# Fitting a minibinder to a greasy, charged helical face

The site on this bacterial coil-containing protein poses a problem of mixed chemistry. Its helices expose methionines, isoleucines and alanines right beside acidic and basic side chains, so a binder has to cover nonpolar surface while accommodating charges that are costly to strip of water. Everything said here about structures and binding comes from computed predictions, with nothing measured.

Target sequence: MSEEVIKELEQRMAEIETLKSELWEQGQYDPMMEAEYWDCQIVIKQMKEGDQADVSDLEQKKHNGMIAAQQQIHKAAQEKK

Starting minibinder, 73 residues: MSTEEVLEEIKEKLLEFARETMEADPNVSMNEIRQRLYKVLVPILPENPDVDTNKAFEIFFEVLRAVDRIMAQ

Folding the sequences together gives this model.
Amino acid sequence: MSEEVIKELEQRMAEIETLKSELWEQGQYDPMMEAEYWDCQIVIKQMKEGDQADVSDLEQKKHNGMIAAQQQIHKAAQEKK
Amino acid sequence: MSTEEVLEEIKEKLLEFARETMEADPNVSMNEIRQRLYKVLVPILPENPDVDTNKAFEIFFEVLRAVDRIMAQ
């Protein structure tokens, strides 16, 4: 039911926090994993508060991760040319 | 081919790859599948520059949520 899905998403967010810490110790950053973290939080909020939940701040954070990932992809493609 | 058709093809490719991965390794972790799916998605984006990257990322998140629910069962 919806509470089970929320718990699964909260566990996913906790796993992402652990993975982020491990990457940071290796000097690495994964912006798509960051965006996934906020995607989970958006879904949780909508399930708890309904379709009218104000997720604009969370969507901005998710979008910032997506922009960073897009920039990494474009940079890598340019360097291979 | 329209950009919406390319996006649908991306979704189908990611779902098929995830299914094949889980069948080949029933013990695969969610993080491993996530990493492999991203490696499938990344090369497609520069090859299809007219496709909206944000929409492709949203499809990626949709696929991840679907896979996560399958693995939780």
């Amino acid at each position: 039911m919806s509470e089970e899905v929320i718990k699964e998403l909260e566990q996913r967010m906790a796993e992402i926090e652990t993975l982020k810490s491990e990457l940071w110790e290796q000097g690495q950053y994964d912006p798509m994993m960051e965006a996934e973290y906020w995607d989970c939080q958006i879904v949780i909020k909508q399930m708890k508060e309904g379709d009218q939940a104000d997720v604009s701040d969370l969507e901005q954070k998710k979008h910032n991760g997506m922009i960073a990932a897009q920039q990494q992809i474009h940079k890598a493609a340019q360097e291979k040319k | 081919m329209s950009t919406e058709e390319v996006l649908e093809e991306i979704k189908e490719k990611l779902l098929e790859f995830a299914r094949e991965t889980m069948e080949a390794d029933p013990n695969v972790s969610m993080n491993e599948i996530r990493q492999r799916l991203y490696k499938v998605l990344v090369p497609i984006l520069p090859e299809n520059p007219d496709v909206d990257t944000n929409k492709a990322f949203e499809i990626f998140f949709e696929v991840l949520r679907a896979v996560d629910r399958i693995m939780a069962q």

The binder met the target with its second and third helices. Its Phe57 and Phe61 lay over target Met32 and Met66, while its Arg34, Glu58 and Arg65 formed salt bridges nearby. A script chose the changes, making each mutant from the working design, the best ranked up to that point. All changes refer to binder residues.

## Tyr38Trp + Phe57Tyr

Tyr38Trp + Phe57Tyr gave a large predicted loss. In the starting binder, Tyr38 on helix 2 rested against target Met32, and Phe57 on helix 3 lay among target Met32, Met66, Ala69, Gln70 and Ile73. The mutant could not be placed reliably. A bulkier ring at 38 or a hydroxyl in the largely nonpolar surroundings of 57 may have disturbed the fit.

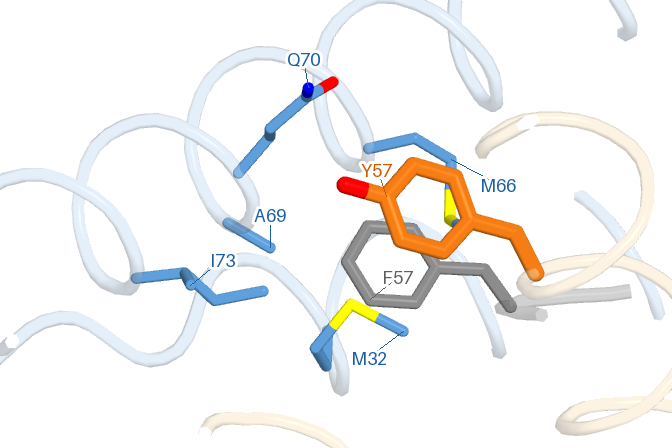
Phe57Tyr, with the old side chain in gray, the new one in orange, and target Met32, Met66, Ala69, Gln70 and Ile73 in blue. Dashes in these pictures mark polar contacts in a single prediction; the text counts only contacts that most of the models share.

## Asn54Phe + Ala72Ser

Asn54Phe + Ala72Ser ranked better and became the working design. On helix 3, Asn54 had reached only target Met66, whereas the phenylalanine spread across His63, Met66, Ile67 and Gln70. Binder Ser72 stayed against target Glu8, and binder Asp68 no longer sat close to that like charge. The wider nonpolar coverage seemed the likelier cause, although the changes were not separated.

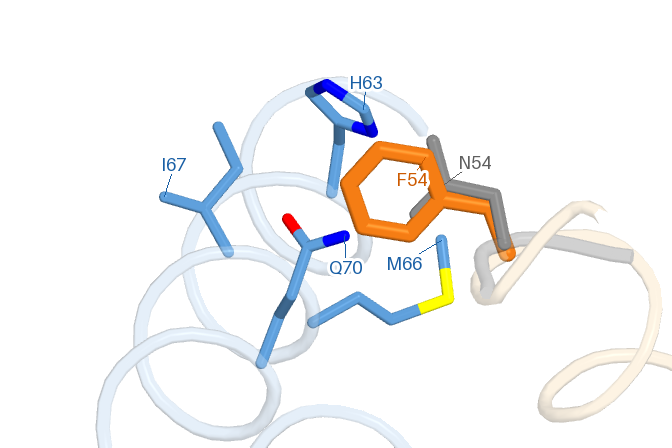
Asn54Phe beside target His63, Met66, Ile67 and Gln70.

## Arg34Ala + Phe54Leu + Ser72Ala

Arg34Ala + Phe54Leu + Ser72Ala was predicted to be severely damaging, and no dependable complex emerged. Alanine could not supply the salt bridges from binder Arg34, on helix 2, to target Asp30 and Glu36, and leucine offered less surface to the patch around target Ile67. Either could have contributed, while position 72 simply reverted.

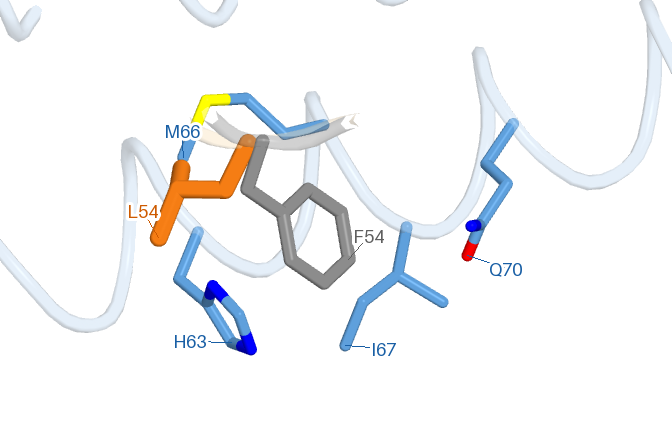
Phe54Leu laid onto the earlier design's pose, with target His63, Met66, Ile67 and Gln70.

## Arg69His

Arg69His brought a predicted gain and was carried forward. Near the end of helix 3, the arginine had touched target Val5 and formed a salt bridge with Glu8. Histidine hydrogen-bonded to that glutamate instead, and the binder's terminal Gln73 now did so too. The shorter side chain perhaps let the tail settle closer, which would explain how giving up a salt bridge could pay.

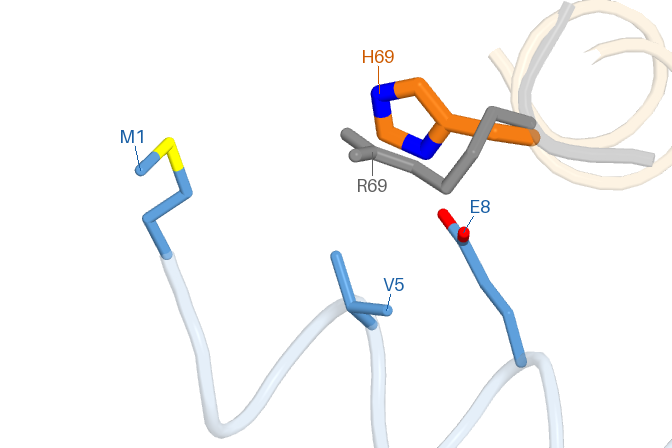
Arg69His with target Met1, Val5 and Glu8.

## Pro43Glu + Asp50Gln + Thr53Ile

Pro43Glu + Asp50Gln + Thr53Ile left the ranking about level and was not kept. Binder positions 43, in helix 2, and 50, in a loop, had no persistent target contact before or after. Ile53 leaned on target Gln70 as the threonine had. Binder Pro46 lost target Ile73 and Ala77, and binder Phe57 lost Gln70, suggesting that these contacts mattered little.

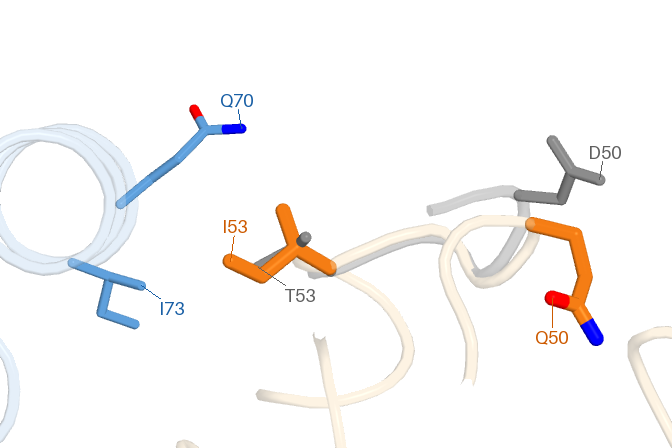
Thr53Ile and Asp50Gln, with target Gln70 and Ile73.

## Tyr38Phe + Pro46Asp + Phe61Trp

Tyr38Phe + Pro46Asp + Phe61Trp ranked far worse. Binder Trp61 kept the phenylalanine's target neighbours, Phe38 still met target Met32, and Asp46 retained target Ala77 but not Ile73. Farther off, binder Met30 lost target Arg12, and binder Arg34 lost target Asp30 and Met33. The larger indole may have shifted helix 2, though that helix's own changes could equally have done so.

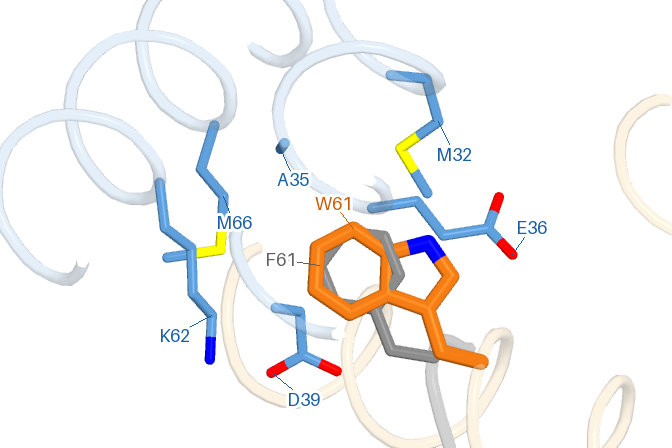
Phe61Trp among target Met32, Ala35, Glu36, Asp39, Lys62 and Met66.

## Arg34Glu + Ser72Lys + Gln73Tyr

A predicted loss followed Arg34Glu + Ser72Lys + Gln73Tyr. Reversing the charge at 34 turned repulsion from target Arg12 into a salt bridge, but forfeited the bridges to Asp30 and Glu36 and put an acid beside the latter. Binder Lys72 paired with target Glu15, which binder Asp68 also approached, and Tyr73 dropped the hydrogen bond to target Glu8. The new pairs apparently did not cover these costs.

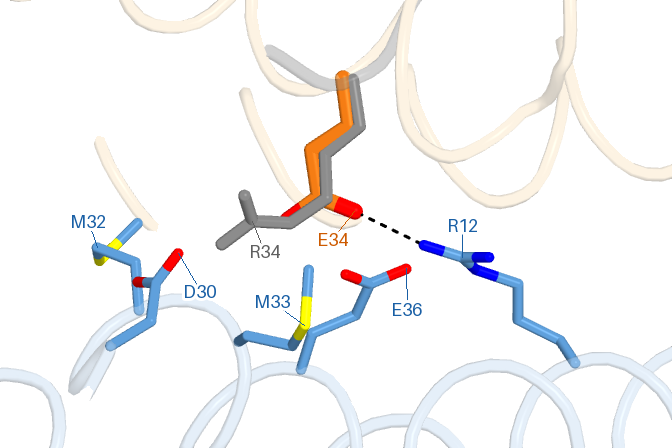
Arg34Glu with target Arg12, Asp30, Met32, Met33 and Glu36.

## Ser2Asn + Arg34His + Asp68Val

Ser2Asn + Arg34His + Asp68Val was predicted to be advantageous, and all three changes entered the working design. His34 lay against target Met32, Met33 and Glu36, hydrogen-bonding to the glutamate without the old repulsion from Arg12. A mostly neutral side chain plausibly suited a spot between opposite charges. On helix 3, Val68 kept the aspartate's contact with target Arg12 and added Glu8, while removing a charge from an acidic neighbourhood. Binder residue 2 remained outside the interface.

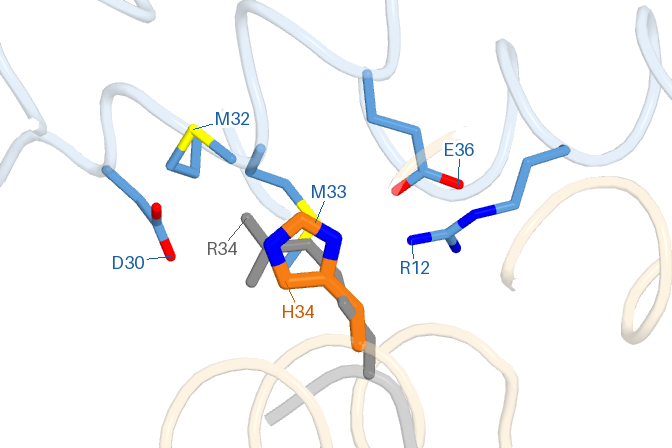
Arg34His with target Arg12, Asp30, Met32, Met33 and Glu36.

## Tyr38Lys + Phe57Met

Tyr38Lys + Phe57Met was predicted to be tolerated, leaving the working design unchanged. Lys38 preserved the contact with target Met32 and formed a salt bridge to Asp30, which also accepted a hydrogen bond from binder Gln35. Met57 still covered target Met32, Met66 and Ala69, exchanging Ile73 for Gln70. Neither ring seemed indispensable, although the new polar contacts may have offset a cost.

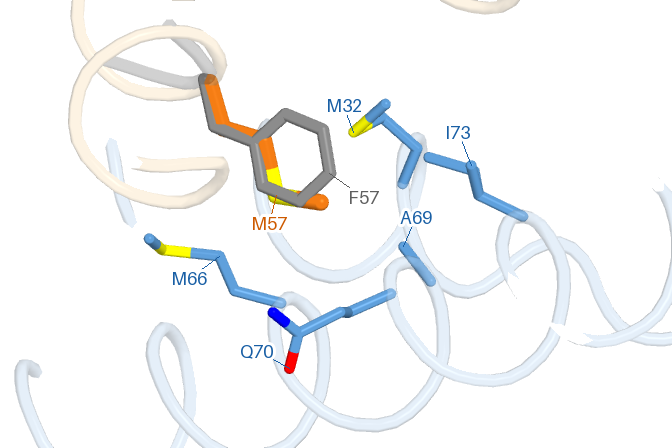
Phe57Met against target Met32, Met66, Ala69, Gln70 and Ile73.

## Leu45Arg + Phe54Met + Gln73Asp

With Leu45Arg + Phe54Met + Gln73Asp, the predicted loss was large. Binder residue 45, on helix 2, only grazed the target in either form. Met54 lacked the ring's contact with target His63, and Asp73 put a negative charge beside target Glu4 and Glu8, to which the glutamine had been donating hydrogen bonds. Reduced coverage and repulsion were both plausible causes.

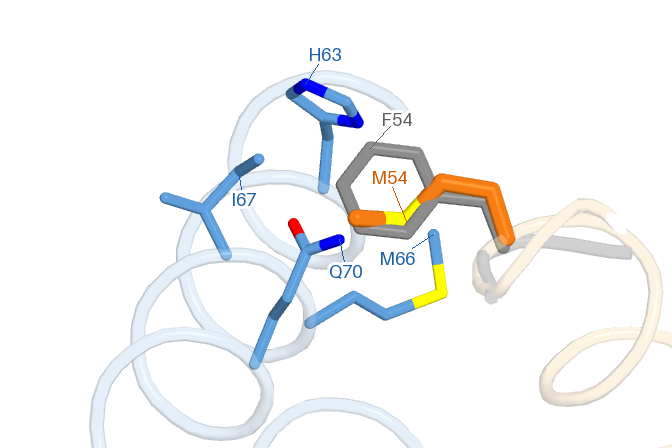
Phe54Met beside target His63, Met66, Ile67 and Gln70.

## Gln35Trp + Phe60Ile

Gln35Trp + Phe60Ile ranked about the same and was set aside. On helix 2, Trp35 made fuller contact with target Leu19 and Met33 and hydrogen-bonded to Asp30. On helix 3, Ile60 met target Met32 as the ring had. Binder Tyr38 gained target Ile73, but binder Thr53 left target Gln70 and binder Gln73 lost its bond to Glu8, so gains and losses may have cancelled.

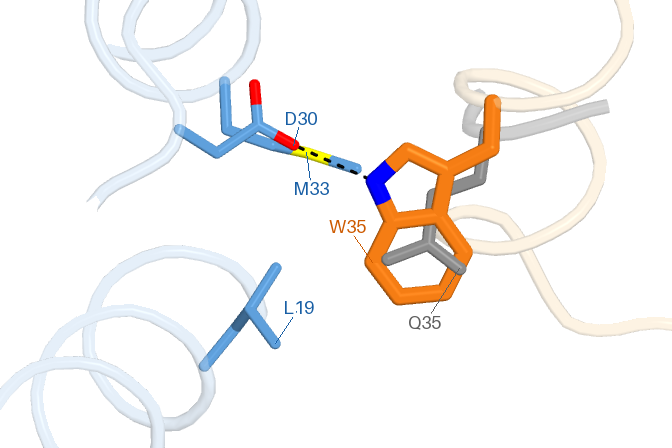
Gln35Trp with target Leu19, Asp30 and Met33.

## His34Asn + Arg65Met + Gln73Glu

His34Asn + Arg65Met + Gln73Glu was predicted to be very damaging. Asn34 kept the hydrogen bond to target Glu36 but no longer reached Met32 or Met33. Met65 still touched target Val43 but could not form the salt bridge to Asp39. Glu73 disengaged from the target's glutamates, binder His69 lost its bond to Glu8, and binder Met30 and Val68 left target Arg12. The damage appeared widespread and could not be assigned to one change.

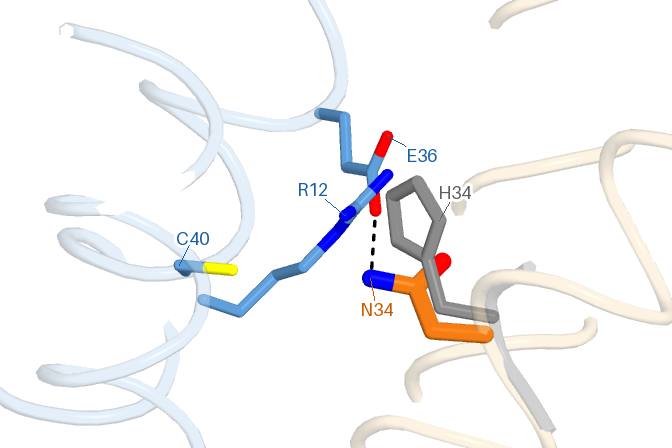
His34Asn, with the old binder laid onto the new pose, near target Arg12, Glu36 and Cys40.

## Met30Leu + Leu64Phe + Ser72Ala

The Met30Leu + Leu64Phe + Ser72Ala mutant ranked worse. Leu30 stayed against target Arg12, and Phe64 now reached that arginine as well as Glu36. However, binder Val68 lost target Glu8 and Arg12, binder His34 lost Met33, and Ala72 moved from target Glu8 to Glu4 and Val5. The ring at 64 may have pushed its neighbour one turn along the helix out of contact.

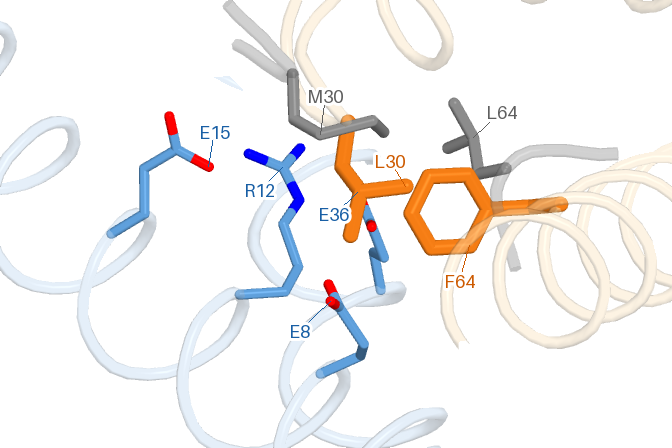
Met30Leu and Leu64Phe with target Glu8, Arg12, Glu15 and Glu36.

## Pro46Ile + Val68Gln

Neither a predicted gain nor a loss came of Pro46Ile + Val68Gln, and it was not retained. Ile46 reached target Ala77, where proline had only brushed Ile73. Gln68 gave up target Arg12 but hydrogen-bonded to the backbone of Glu8. Elsewhere, binder Thr53 gained a hydrogen bond to target Gln70 as binder Gln73 lost its bond to Glu8. These and other rearrangements looked like an even trade.

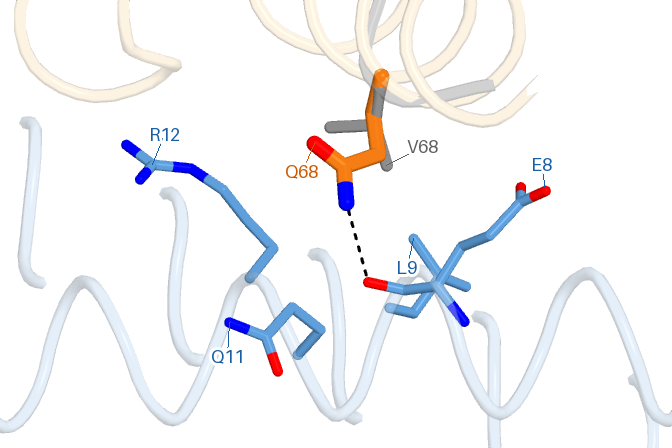
Val68Gln with target Glu8, Leu9, Gln11 and Arg12.

## Phe61Asn

Phe61Asn alone caused a large predicted loss. From the middle of helix 3, the ring had spanned target Met32, Ala35, Glu36, Asp39, Lys62 and Met66. With asparagine there, no trustworthy binding arrangement was found. A small polar amide probably left the centre of the interface unfilled and made a poor partner for the methionines.

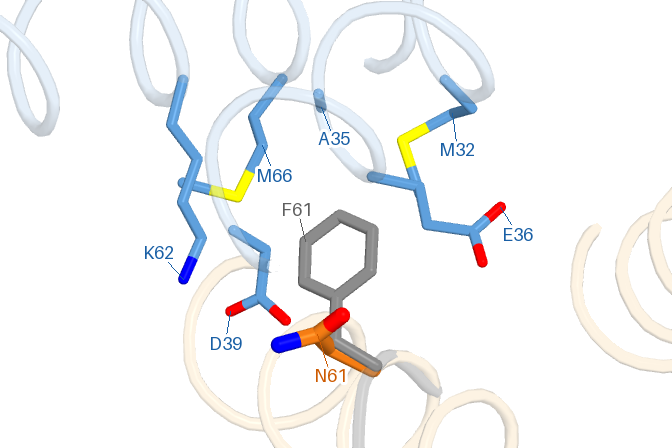
Phe61Asn laid onto the earlier design's pose, among target Met32, Ala35, Glu36, Asp39, Lys62 and Met66.

## Glu58Leu

Glu58Leu ranked far worse, and the binder's placement became uncertain. This helix 3 glutamate had formed a salt bridge with target Lys62 while sitting close to Asp39. Leucine removed attraction and repulsion together, so the bridge was presumably worth more than the nearby like charge cost.

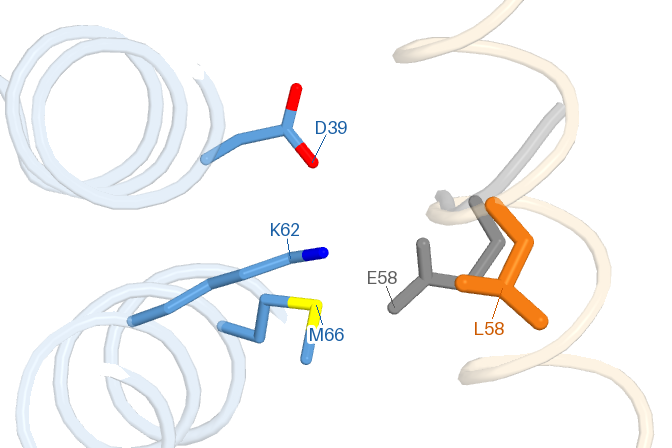
Glu58Leu laid onto the earlier design's pose, with target Asp39, Lys62 and Met66.

## Tyr38Arg + Leu45Arg + Phe54Asp

Tyr38Arg + Leu45Arg + Phe54Asp produced a steep predicted loss. Arg38 met target Met32 and paired with Asp30, much as the tolerated lysine had, and Arg45 merely skimmed target Gln70. Asp54 kept only Met66 of the ring's target partners, and binder Phe57 lost target Ile73. Uncovering that patch was the readiest explanation, although Leu45Arg appeared only in mutants that ranked far worse and may have carried its own cost.

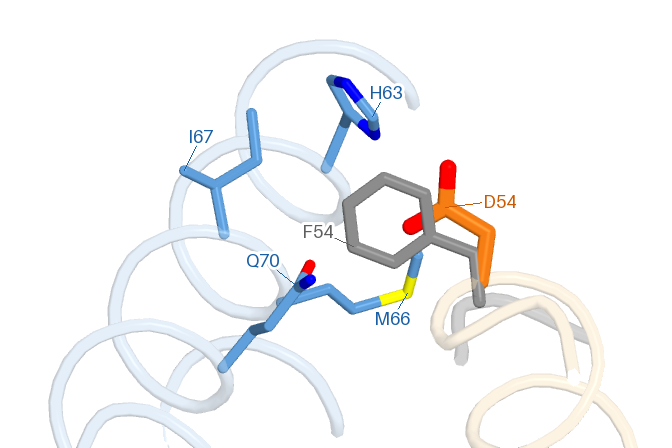
Phe54Asp beside target His63, Met66, Ile67 and Gln70.

## Met30Glu + Phe57Arg + Glu58Leu

Met30Glu + Phe57Arg + Glu58Leu was predicted to be highly damaging and yielded no reliable complex. Glu30 might have paired with target Arg12, the methionine's old neighbour, but Arg57 brought a charge to a position facing target Met32 and Met66. Since Glu58Leu had produced a large loss by itself, little could be inferred about its companions.

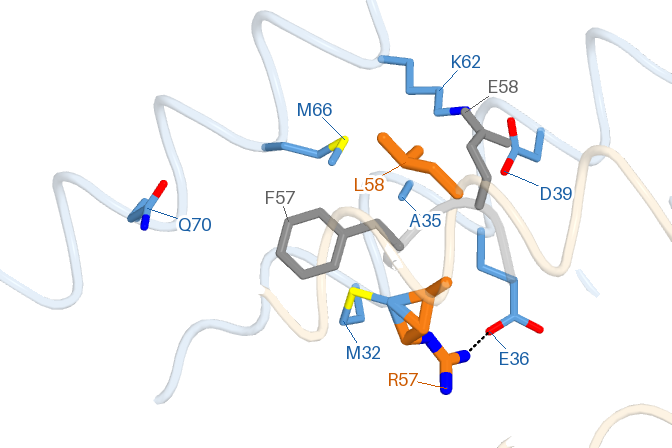
Phe57Arg and Glu58Leu with target Met32, Asp39, Lys62, Met66 and Gln70.

## The final design

The best design came from the Ser2Asn + Arg34His + Asp68Val mutant and also carried Asn54Phe, Arg69His and Ala72Ser. It ranked far better than the start, and its interface was predicted with confidence.

Final sequence: MNTEEVLEEIKEKLLEFARETMEADPNVSMNEIHQRLYKVLVPILPENPDVDTFKAFEIFFEVLRAVVHIMSQ

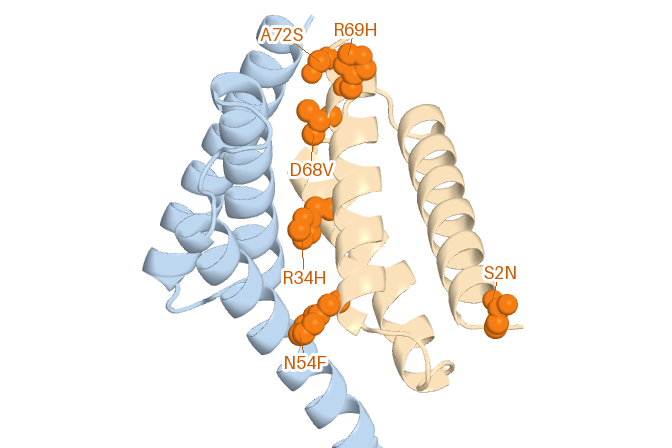
The final complex, with the target pale blue, the binder pale orange and the side chains that differ from the start as orange spheres.

## What this target wants from a binder

The predictions favored a nonpolar stripe along binder helix 3, with Phe61 between target Met32 and Met66, phenylalanine at 57 beside it, and Phe54 extending over target His63 and Ile67. Methionine served at 57 when accompanied by lysine at 38. Alongside the stripe, binder Glu58 paired with target Lys62 and binder Arg65 with target Asp39. The case was firmest for Phe61 and Glu58, which were each replaced alone.

Around this core, the better-ranked designs used compact, mostly neutral side chains: histidine at 34 against target Met33 and Glu36, valine at 68 against Glu8 and Arg12, and the hydrogen-bond donors His69 and Gln73 facing the target's N-terminal glutamates.

The predictions argued against a small polar residue at 61 and against trading the acid at 58 for leucine. Less directly, through combined changes, they disfavored smaller or charged residues at 54, acids at 34 or 73, and extra bulk at 61 or 64. New salt bridges or larger side chains at the rim did not reliably improve the ranking.